The nanobody covered a surface made mostly of loops on its target, a bacterial Gcn5-related N-acetyltransferase (GNAT) domain. Two loops offered exposed backbone and largely small or nonpolar side chains, neighbouring strands added hydrophobic residues and a glutamate, and a helix completed the site. Every structure and effect on binding described here is a computational estimate, plausible but not measured.

Target sequence: MRLETERLLLRCWTENDAEDLFKYASDPAVGPIAGWAVHTSVENSRQIIRGVLSAPETYAVVLKRTRRPVGSIGLMIGAASNIGIPDTEGEIGFWIGVPYWGQGLIPEAVREVIRHGFEDLGLDRIWCGYFDGNTQSRRVQEKCGFTYQRTVEDVPCAIPGLLRTEHITCMSKQEWSSGR

Starting nanobody: QVQLVESGGGLVQAGGSLRLSCAASGFTGTLLVMAWFRRAPGKEREFVAAIKEYYGNTYYADSVKGRFTISRDHAKNTVSLQMNSLRPEDTAVYYCAAIPYRSINPDNENLYLYWGQGTRVTVSA

Predicted complex (target, then binder):
Amino acid sequence: MRLETERLLLRCWTENDAEDLFKYASDPAVGPIAGWAVHTSVENSRQIIRGVLSAPETYAVVLKRTRRPVGSIGLMIGAASNIGIPDTEGEIGFWIGVPYWGQGLIPEAVREVIRHGFEDLGLDRIWCGYFDGNTQSRRVQEKCGFTYQRTVEDVPCAIPGLLRTEHITCMSKQEWSSGR
Amino acid sequence: QVQLVESGGGLVQAGGSLRLSCAASGFTGTLLVMAWFRRAPGKEREFVAAIKEYYGNTYYADSVKGRFTISRDHAKNTVSLQMNSLRPEDTAVYYCAAIPYRSINPDNENLYLYWGQGTRVTVSA
């Protein structure tokens, strides 16, 4: 599966992407704010590609200009989501490498994945969340039309001993269609 | 190094109950999804049940709903499977599986990183 925007290709991850993945996912500014641990080696990144990033609707965010991945975006449908949603709904998650922050690339990718979810997959609702203090992710969600729904405290994450506060947002298909 | 060790298997008569346990060691983070799979003689391994740490959501194969209950003791870093109203077709080796990532389809065995060696359950007629 491949999706395309003005500046981006969204394609499946492959193990050949491990070096590029490690380059960005080893930066402590990237994963911990989103609740996942810093990648420790290229081989660790390769294992994550095989085990996690191989999931359906999980995309490498590839710059057209360089043809190299710089981030990830995924749509977790039904039971693949952690927030207990039906198979007619999805949860979106994303990150991008530090050098590419502030360029509108993630909102561009998010809008295409939202379109894909509603138009191609026929979803009724798309959910997203951000841990408290992740203002960059909050701003992306606001720009893309997600609205706040609820806050959940004491959410575990992959980082040992860390419980986080998570703010949950969503967008219905009706809301998305009305605001186009 | 992460190890998952199952226990509680054995021989039981149809209609009986067993409780399986899986203890995780050697992992310093949080195992966000833990699951049970089983392989019956001559069959492929199949999903039985899973629990996600986030919100505590549970998932069951249709063949075991209402009879099996998955639960987690976070303090002891264990997951358990209470199996009631056992049938001969529940005879299998039961495997514990785990992953430290939150967003996976819980019935897809290919997404799990850590596996136990299995514990045998035999249900006699």

Numbering runs sequentially along each chain and follows no antibody scheme. In the starting model, binder T30 and L32 in CDR1 met the target loop around C157, while binder K52 in CDR2 hydrogen-bonded to the backbone of target A79, A80 and S81. In CDR3, Y101 rested on the target's helix and R102 reached its glutamates E91 and E166. Each round altered the baseline, the best design up to that point, and all substitutions were in the binder.

## Round 1: Y54→R

Y54→R in CDR2 was predicted to be deleterious. The tyrosine had lain against target N82 and V155, whereas the arginine variant could not be placed reliably. Trading a flat ring for a flexible, charged chain may have cost that packing in this setting. The starting design remained the baseline.

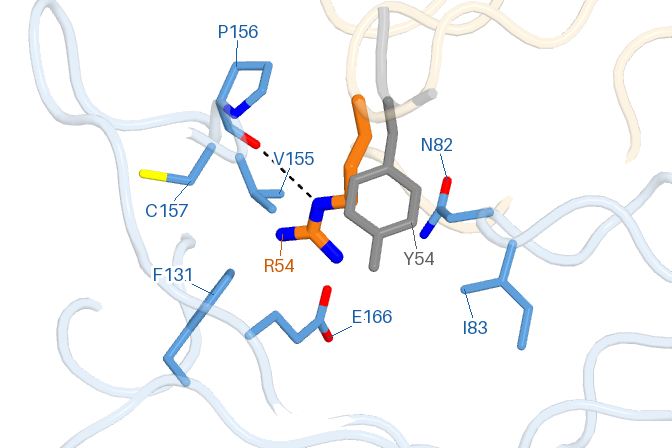
Y54→R near target N82, V155 and E166, with the old side chain in gray, the new one in orange and target residues in blue. Throughout, dashed lines are the polar contacts of just the one model drawn; the description keeps to bonds found in a majority of the models.

## Round 2: R102→K

The CDR3 substitution R102→K was predicted to be neutral and was not kept. Lysine preserved the backbone hydrogen bond and packing with target N82 but lost the salt bridges to target E91 and E166, suggesting that those bridges brought little net benefit.

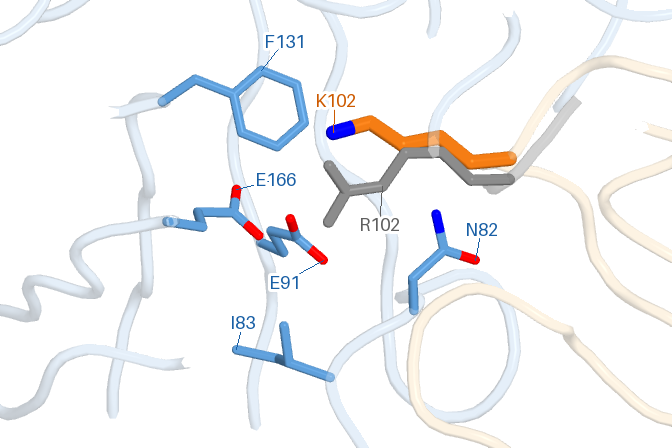
R102→K with target N82, E91 and E166.

## Round 3: R102→H

R102→H performed on a par with the baseline in silico, and arginine stayed. Histidine gave up both the salt bridges and the contacts with target N82, and only grazed target W36 and V52. Arginine's interactions thus appeared dispensable, however favorable they looked.

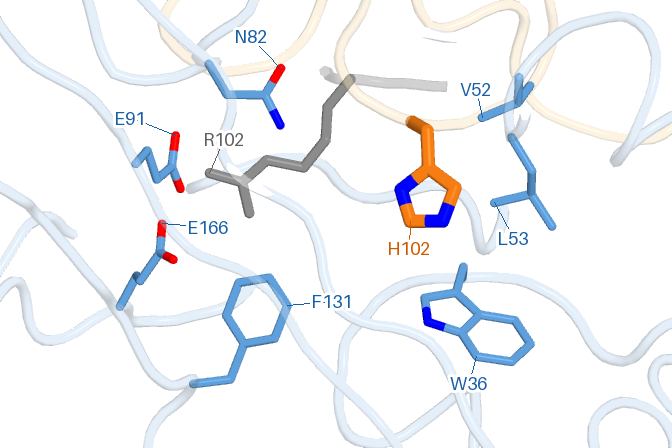
R102→H with target W36, V52, N82 and E166.

## Round 4: G29→Y

G29→Y in CDR1 outperformed the baseline in silico and was carried forward. Glycine and tyrosine both made only glancing contact with target A158 and P160, so the contacts did not explain the gain. Replacing a flexible glycine may have steadied the loop.

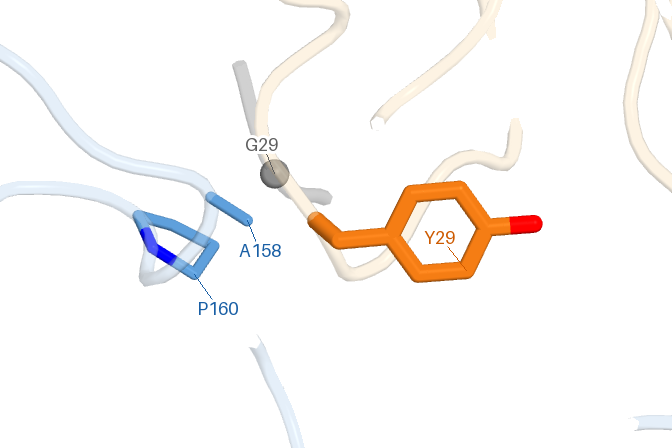
G29→Y beside target A158 and P160.

## Round 5: Y29→L/N105→L

The pair Y29→L/N105→L was predicted to be beneficial and became the baseline. Binder L29 settled against target A37, while L105 in CDR3 kept asparagine's contact with target A80 and added target P56. Elsewhere, binder T30 gained a hydrogen bond to the backbone of target A158, and binder I99 left target V52. Leucine suits such small nonpolar partners, but this round alone could not apportion the credit.

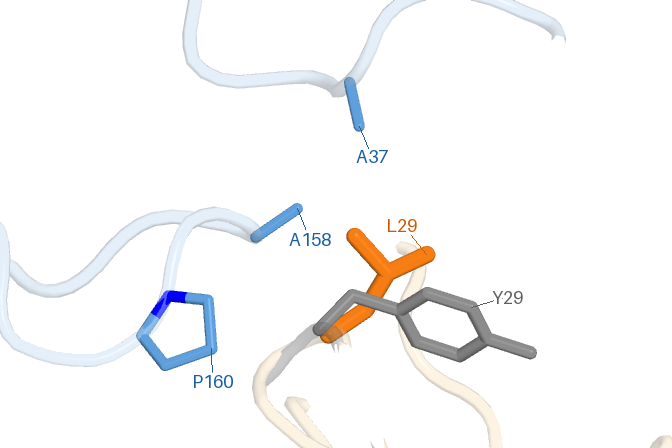
Y29→L with target A37, A158 and P160.

## Round 6: R102→L/I104→L

R102→L/I104→L underperformed by a wide margin in silico and was discarded. Binder R102 had engaged target N82, E91 and E166, and I104 had just brushed target A79 and A80. No dependable complex emerged for the variant. Since the salt bridges had been lost harmlessly before, a poor fit within CDR3 seemed the likelier cause, though either leucine could have been responsible.

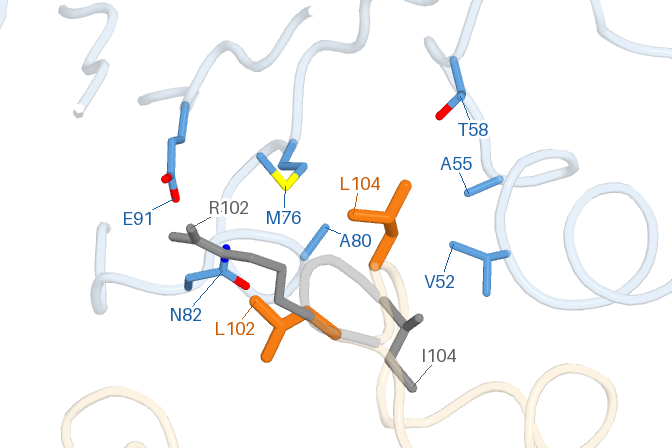
R102→L/I104→L with target V52, A80, N82 and E91.

## Round 7: L29→Y

The reversal L29→Y was predicted to be deleterious, so leucine stayed. Both side chains lay against target A37, leaving no change of partner to explain the difference, although the smaller aliphatic group may have fitted better. The comparison isolated L29 as a contributor to the gain in round 5.

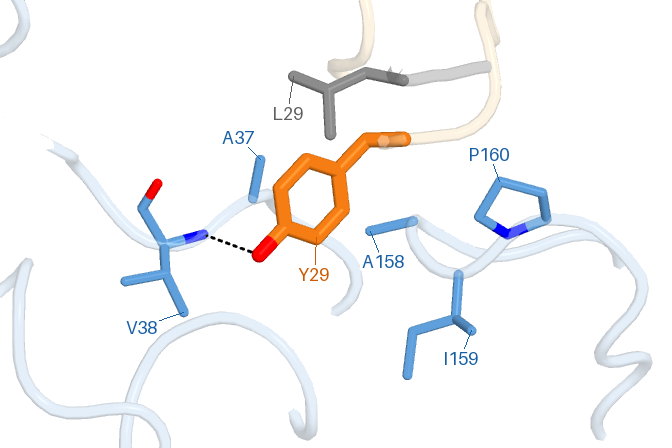
L29→Y with target A37, V38 and P160.

## Round 8: T30→M/L32→W

In CDR1, T30→M/L32→W was predicted to be strongly deleterious and was dropped. Binder T30 had hydrogen-bonded to the backbone of target C157 and A158, and L32 had covered target P156 through A158. The variant's position on the target was uncertain. Methionine lacks threonine's hydroxyl and tryptophan needs much more room than leucine, so either could have spoiled this close fit.

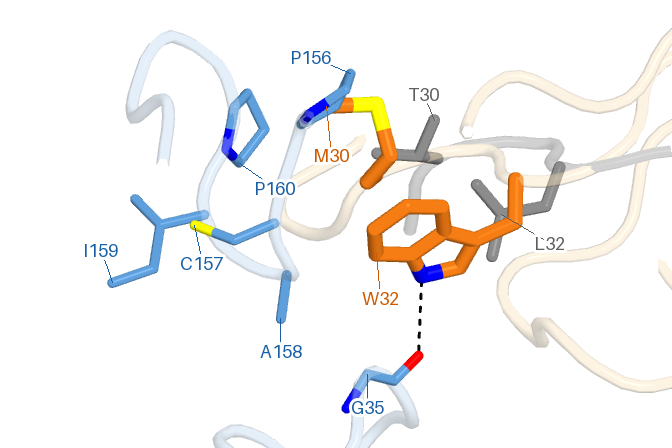
T30→M/L32→W beside target P156, C157 and A158.

## Round 9: Y55→A/Y59→R

With Y55→A/Y59→R in CDR2, the nanobody greatly underperformed in silico, and the baseline stood. Binder Y55 had spanned target N82, I83 and V152 and hydrogen-bonded to target E166, while binder Y59 had leaned on target A79. The variant had no convincing binding geometry. Loss of aromatic packing was a plausible cause, but the two positions were not tested separately.

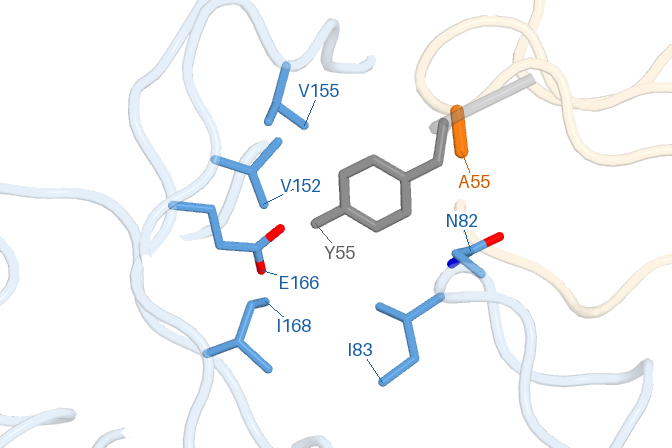
Y55→A, laid onto the earlier design's pose, with target N82, I83, V152 and E166.

## Round 10: L105→N

Restoring asparagine through L105→N was predicted to be neutral. Packing against target P56 and A80 faded to a light touch and binder Y55 lost its hydrogen bond to target E166, while binder I104 gained contact with target V52. Leucine remained in the baseline, but the benefit of round 5 now appeared to come mainly from position 29.

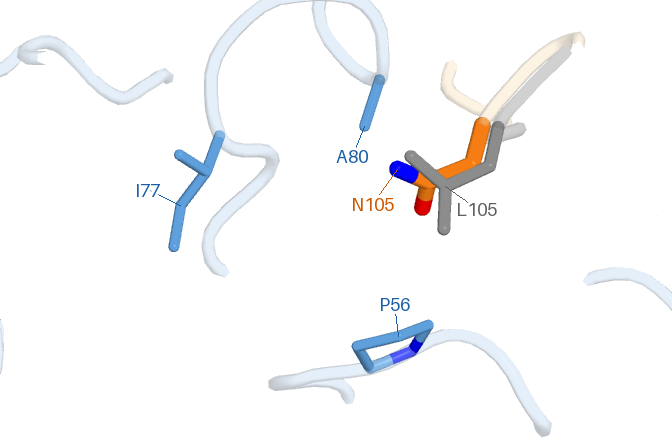
L105→N with target P56, I77 and A80.

## Round 11: P100→D

P100→D in CDR3 underperformed in silico and was not adopted. Neither residue did more than skim target A158, so the contacts offered no explanation. Aspartate may have brought an unwelcome charge to a largely nonpolar region or altered the loop's shape.

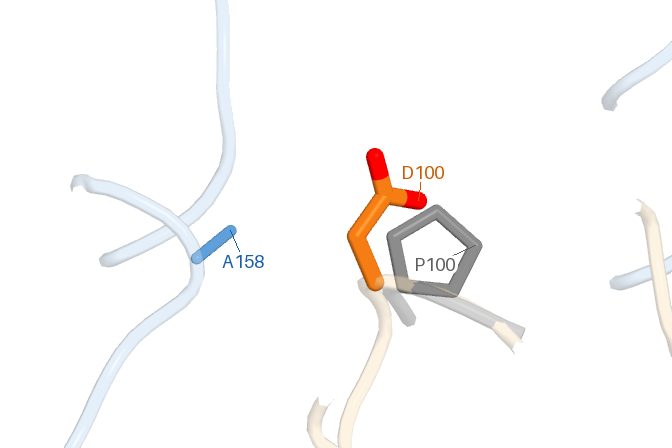
P100→D near target A158.

## Round 12: Y54→F

The prediction for Y54→F was neutral, and tyrosine was retained. Phenylalanine still met target V155 and P156 but lacked the contacts that tyrosine made with target N82 and F131 in this baseline. The hydroxyl group therefore seemed to contribute little.

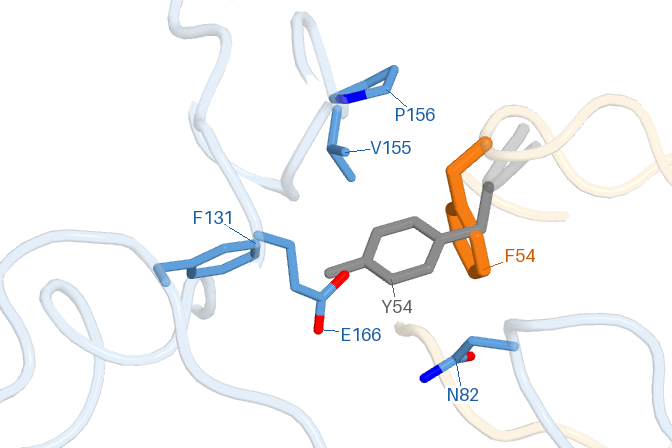
Y54→F with target N82, F131, V155 and P156.

## Round 13: P100→S/Y101→F

P100→S/Y101→F roughly matched the baseline in silico and was set aside. Serine, like proline, scarcely reached target A158. On the target's helix, phenylalanine kept V52 but lost I48, and several contacts elsewhere shifted. Unless the substitutions offset each other, proline was not essential, which pointed to aspartate itself as the difficulty in round 11.

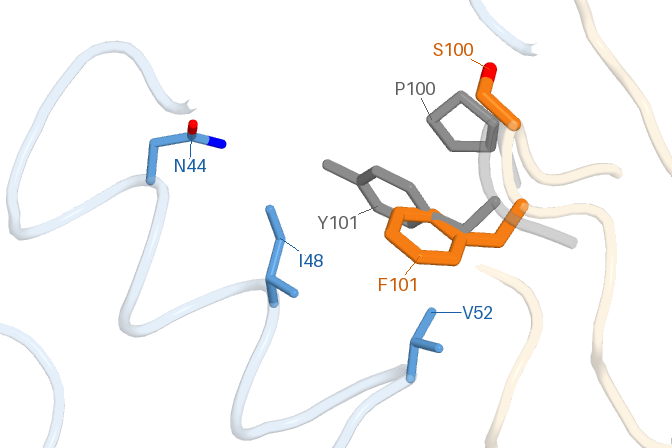
P100→S/Y101→F with target N44, I48 and V52.

## Round 14: R102→G

R102→G was predicted to be beneficial and entered the baseline. Removing the side chain abolished the salt bridges to target E91 and E166 and left only faint contact with target A80 and N82. Binder L105 gained target A79, while binder L111 lost target G51. These contacts did not readily explain the gain. Glycine may have relieved crowding or allowed CDR3 a more comfortable backbone conformation.

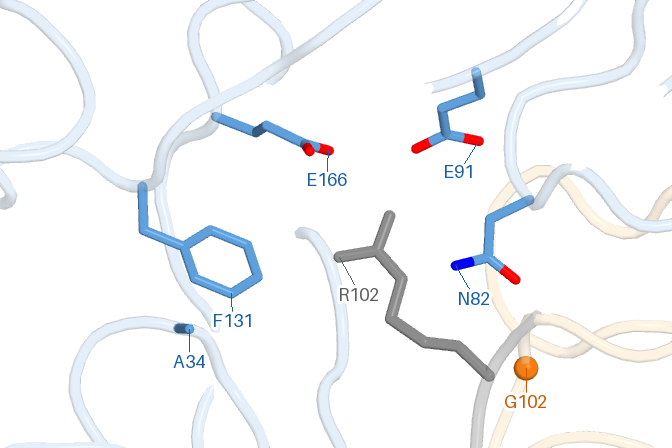
R102→G with target N82, E91, F131 and E166.

## Round 15: Y54→R

On this baseline, Y54→R outperformed tyrosine in silico and was kept. Arginine maintained packing with target N82 and V155, exchanged target P156 for F131, and formed a salt bridge with target E166.

The same substitution had been predicted to be deleterious in round 1, when binder R102 already paired with that glutamate. Two arginines probably crowded and repelled each other there, whereas G102 left the space free. This remained an inference, since binder positions 29 and 105 had also changed.

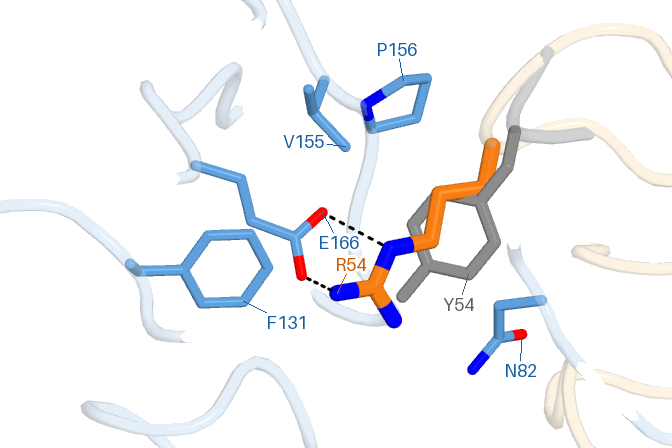
Y54→R with target N82, F131, V155 and E166.

## Round 16: L105→I

L105→I was predicted to be severely deleterious and was rejected. Leucine had rested on target A79 and A80, but the isoleucine variant gave no trustworthy arrangement of the two proteins. Because asparagine had been tolerated on an earlier baseline, lost packing alone seemed an insufficient reason. Isoleucine branches closer to the backbone than either residue and may have distorted CDR3.

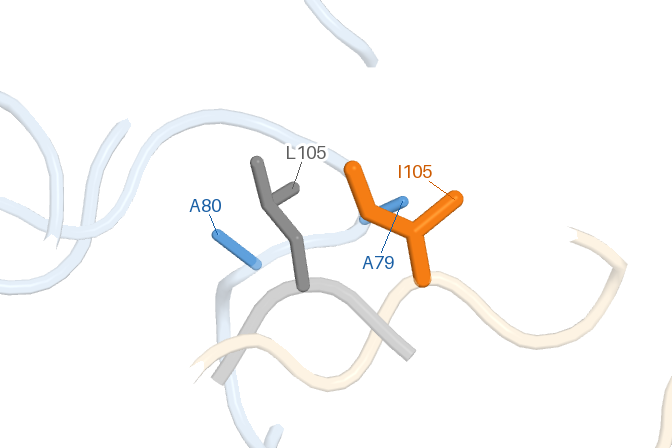
L105→I beside target A79 and A80.

## Round 17: G102→A

G102→A underperformed in silico, leaving glycine in place. Alanine stayed in marginal contact with target A80 and N82 and lost glycine's light touch on target S81. Its methyl group gained no packing and may have restricted the loop.

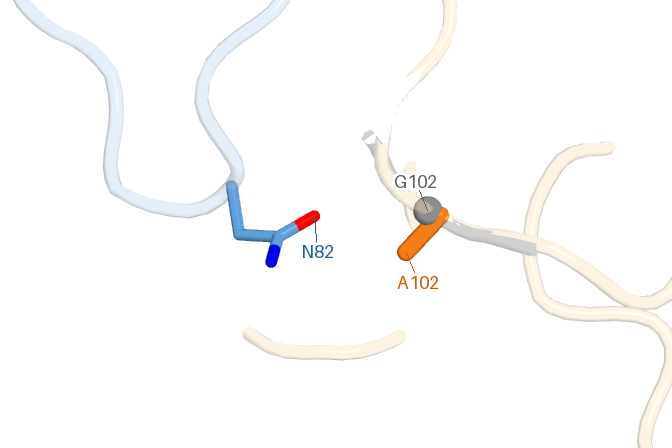
G102→A beside target N82.

## Round 18: G102→I

G102→I underperformed heavily in silico, and the baseline was unchanged. Isoleucine pressed against target N82, which glycine had only grazed, so added contact did not mean better predicted binding. Together with alanine, it suggested that bulk was increasingly costly here once binder R54 was present.

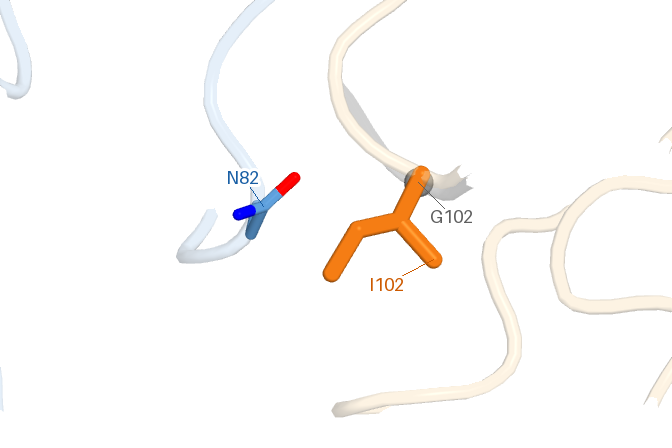
G102→I beside target N82.

## What the target favored

The best design was the baseline from round 15, which carried G29→L/Y54→R/R102→G/N105→L. It far outperformed the starting nanobody in silico, and its interface was predicted with confidence.

Final nanobody: QVQLVESGGGLVQAGGSLRLSCAASGFTLTLLVMAWFRRAPGKEREFVAAIKERYGNTYYADSVKGRFTISRDHAKNTVSLQMNSLRPEDTAVYYCAAIPYGSILPDNENLYLYWGQGTRVTVSA

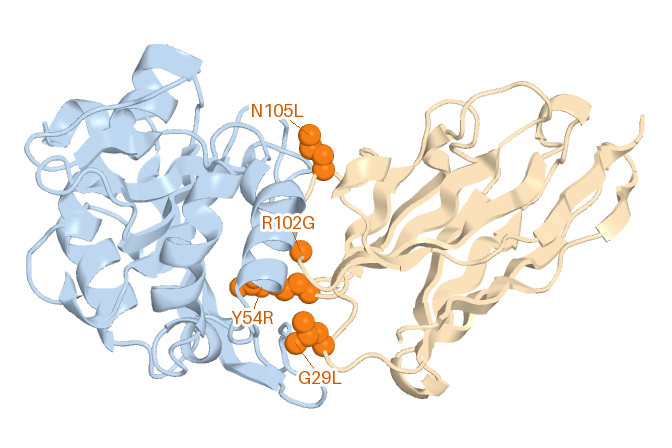
The final complex, with the target in pale blue, the binder in pale orange and the side chains that differ from the start as orange spheres.

The predictions favored a binder that gripped both target loops through hydrogen bonds to their backbone and close nonpolar packing. In CDR1, this meant leucine at 29 against target A37, with the small hydroxyl-bearing T30 and aliphatic L32 along target P156 to A158. In CDR2, K52 bonded to the backbone of target A79 to S81, aromatic Y55 and Y59 supplied packing, and R54 paired with target E166. In CDR3, the preferred arrangement was an aromatic ring at 101 against the target's helix, glycine at 102, and leucine at 105 beside target A79 and A80, although asparagine had served about as well on an earlier baseline.

The predictions disfavored arginines at both binder positions 54 and 102, alanine or isoleucine at 102 alongside R54, aspartate at 100 and isoleucine at 105. They also argued against enlarging 30 and 32 together, replacing both tyrosines at 55 and 59, or placing leucines at both 102 and 104. Above all, they favored nonpolar side chains shaped to fit the target's loops, and a single arginine reaching its E166 from CDR2 while CDR3 left room.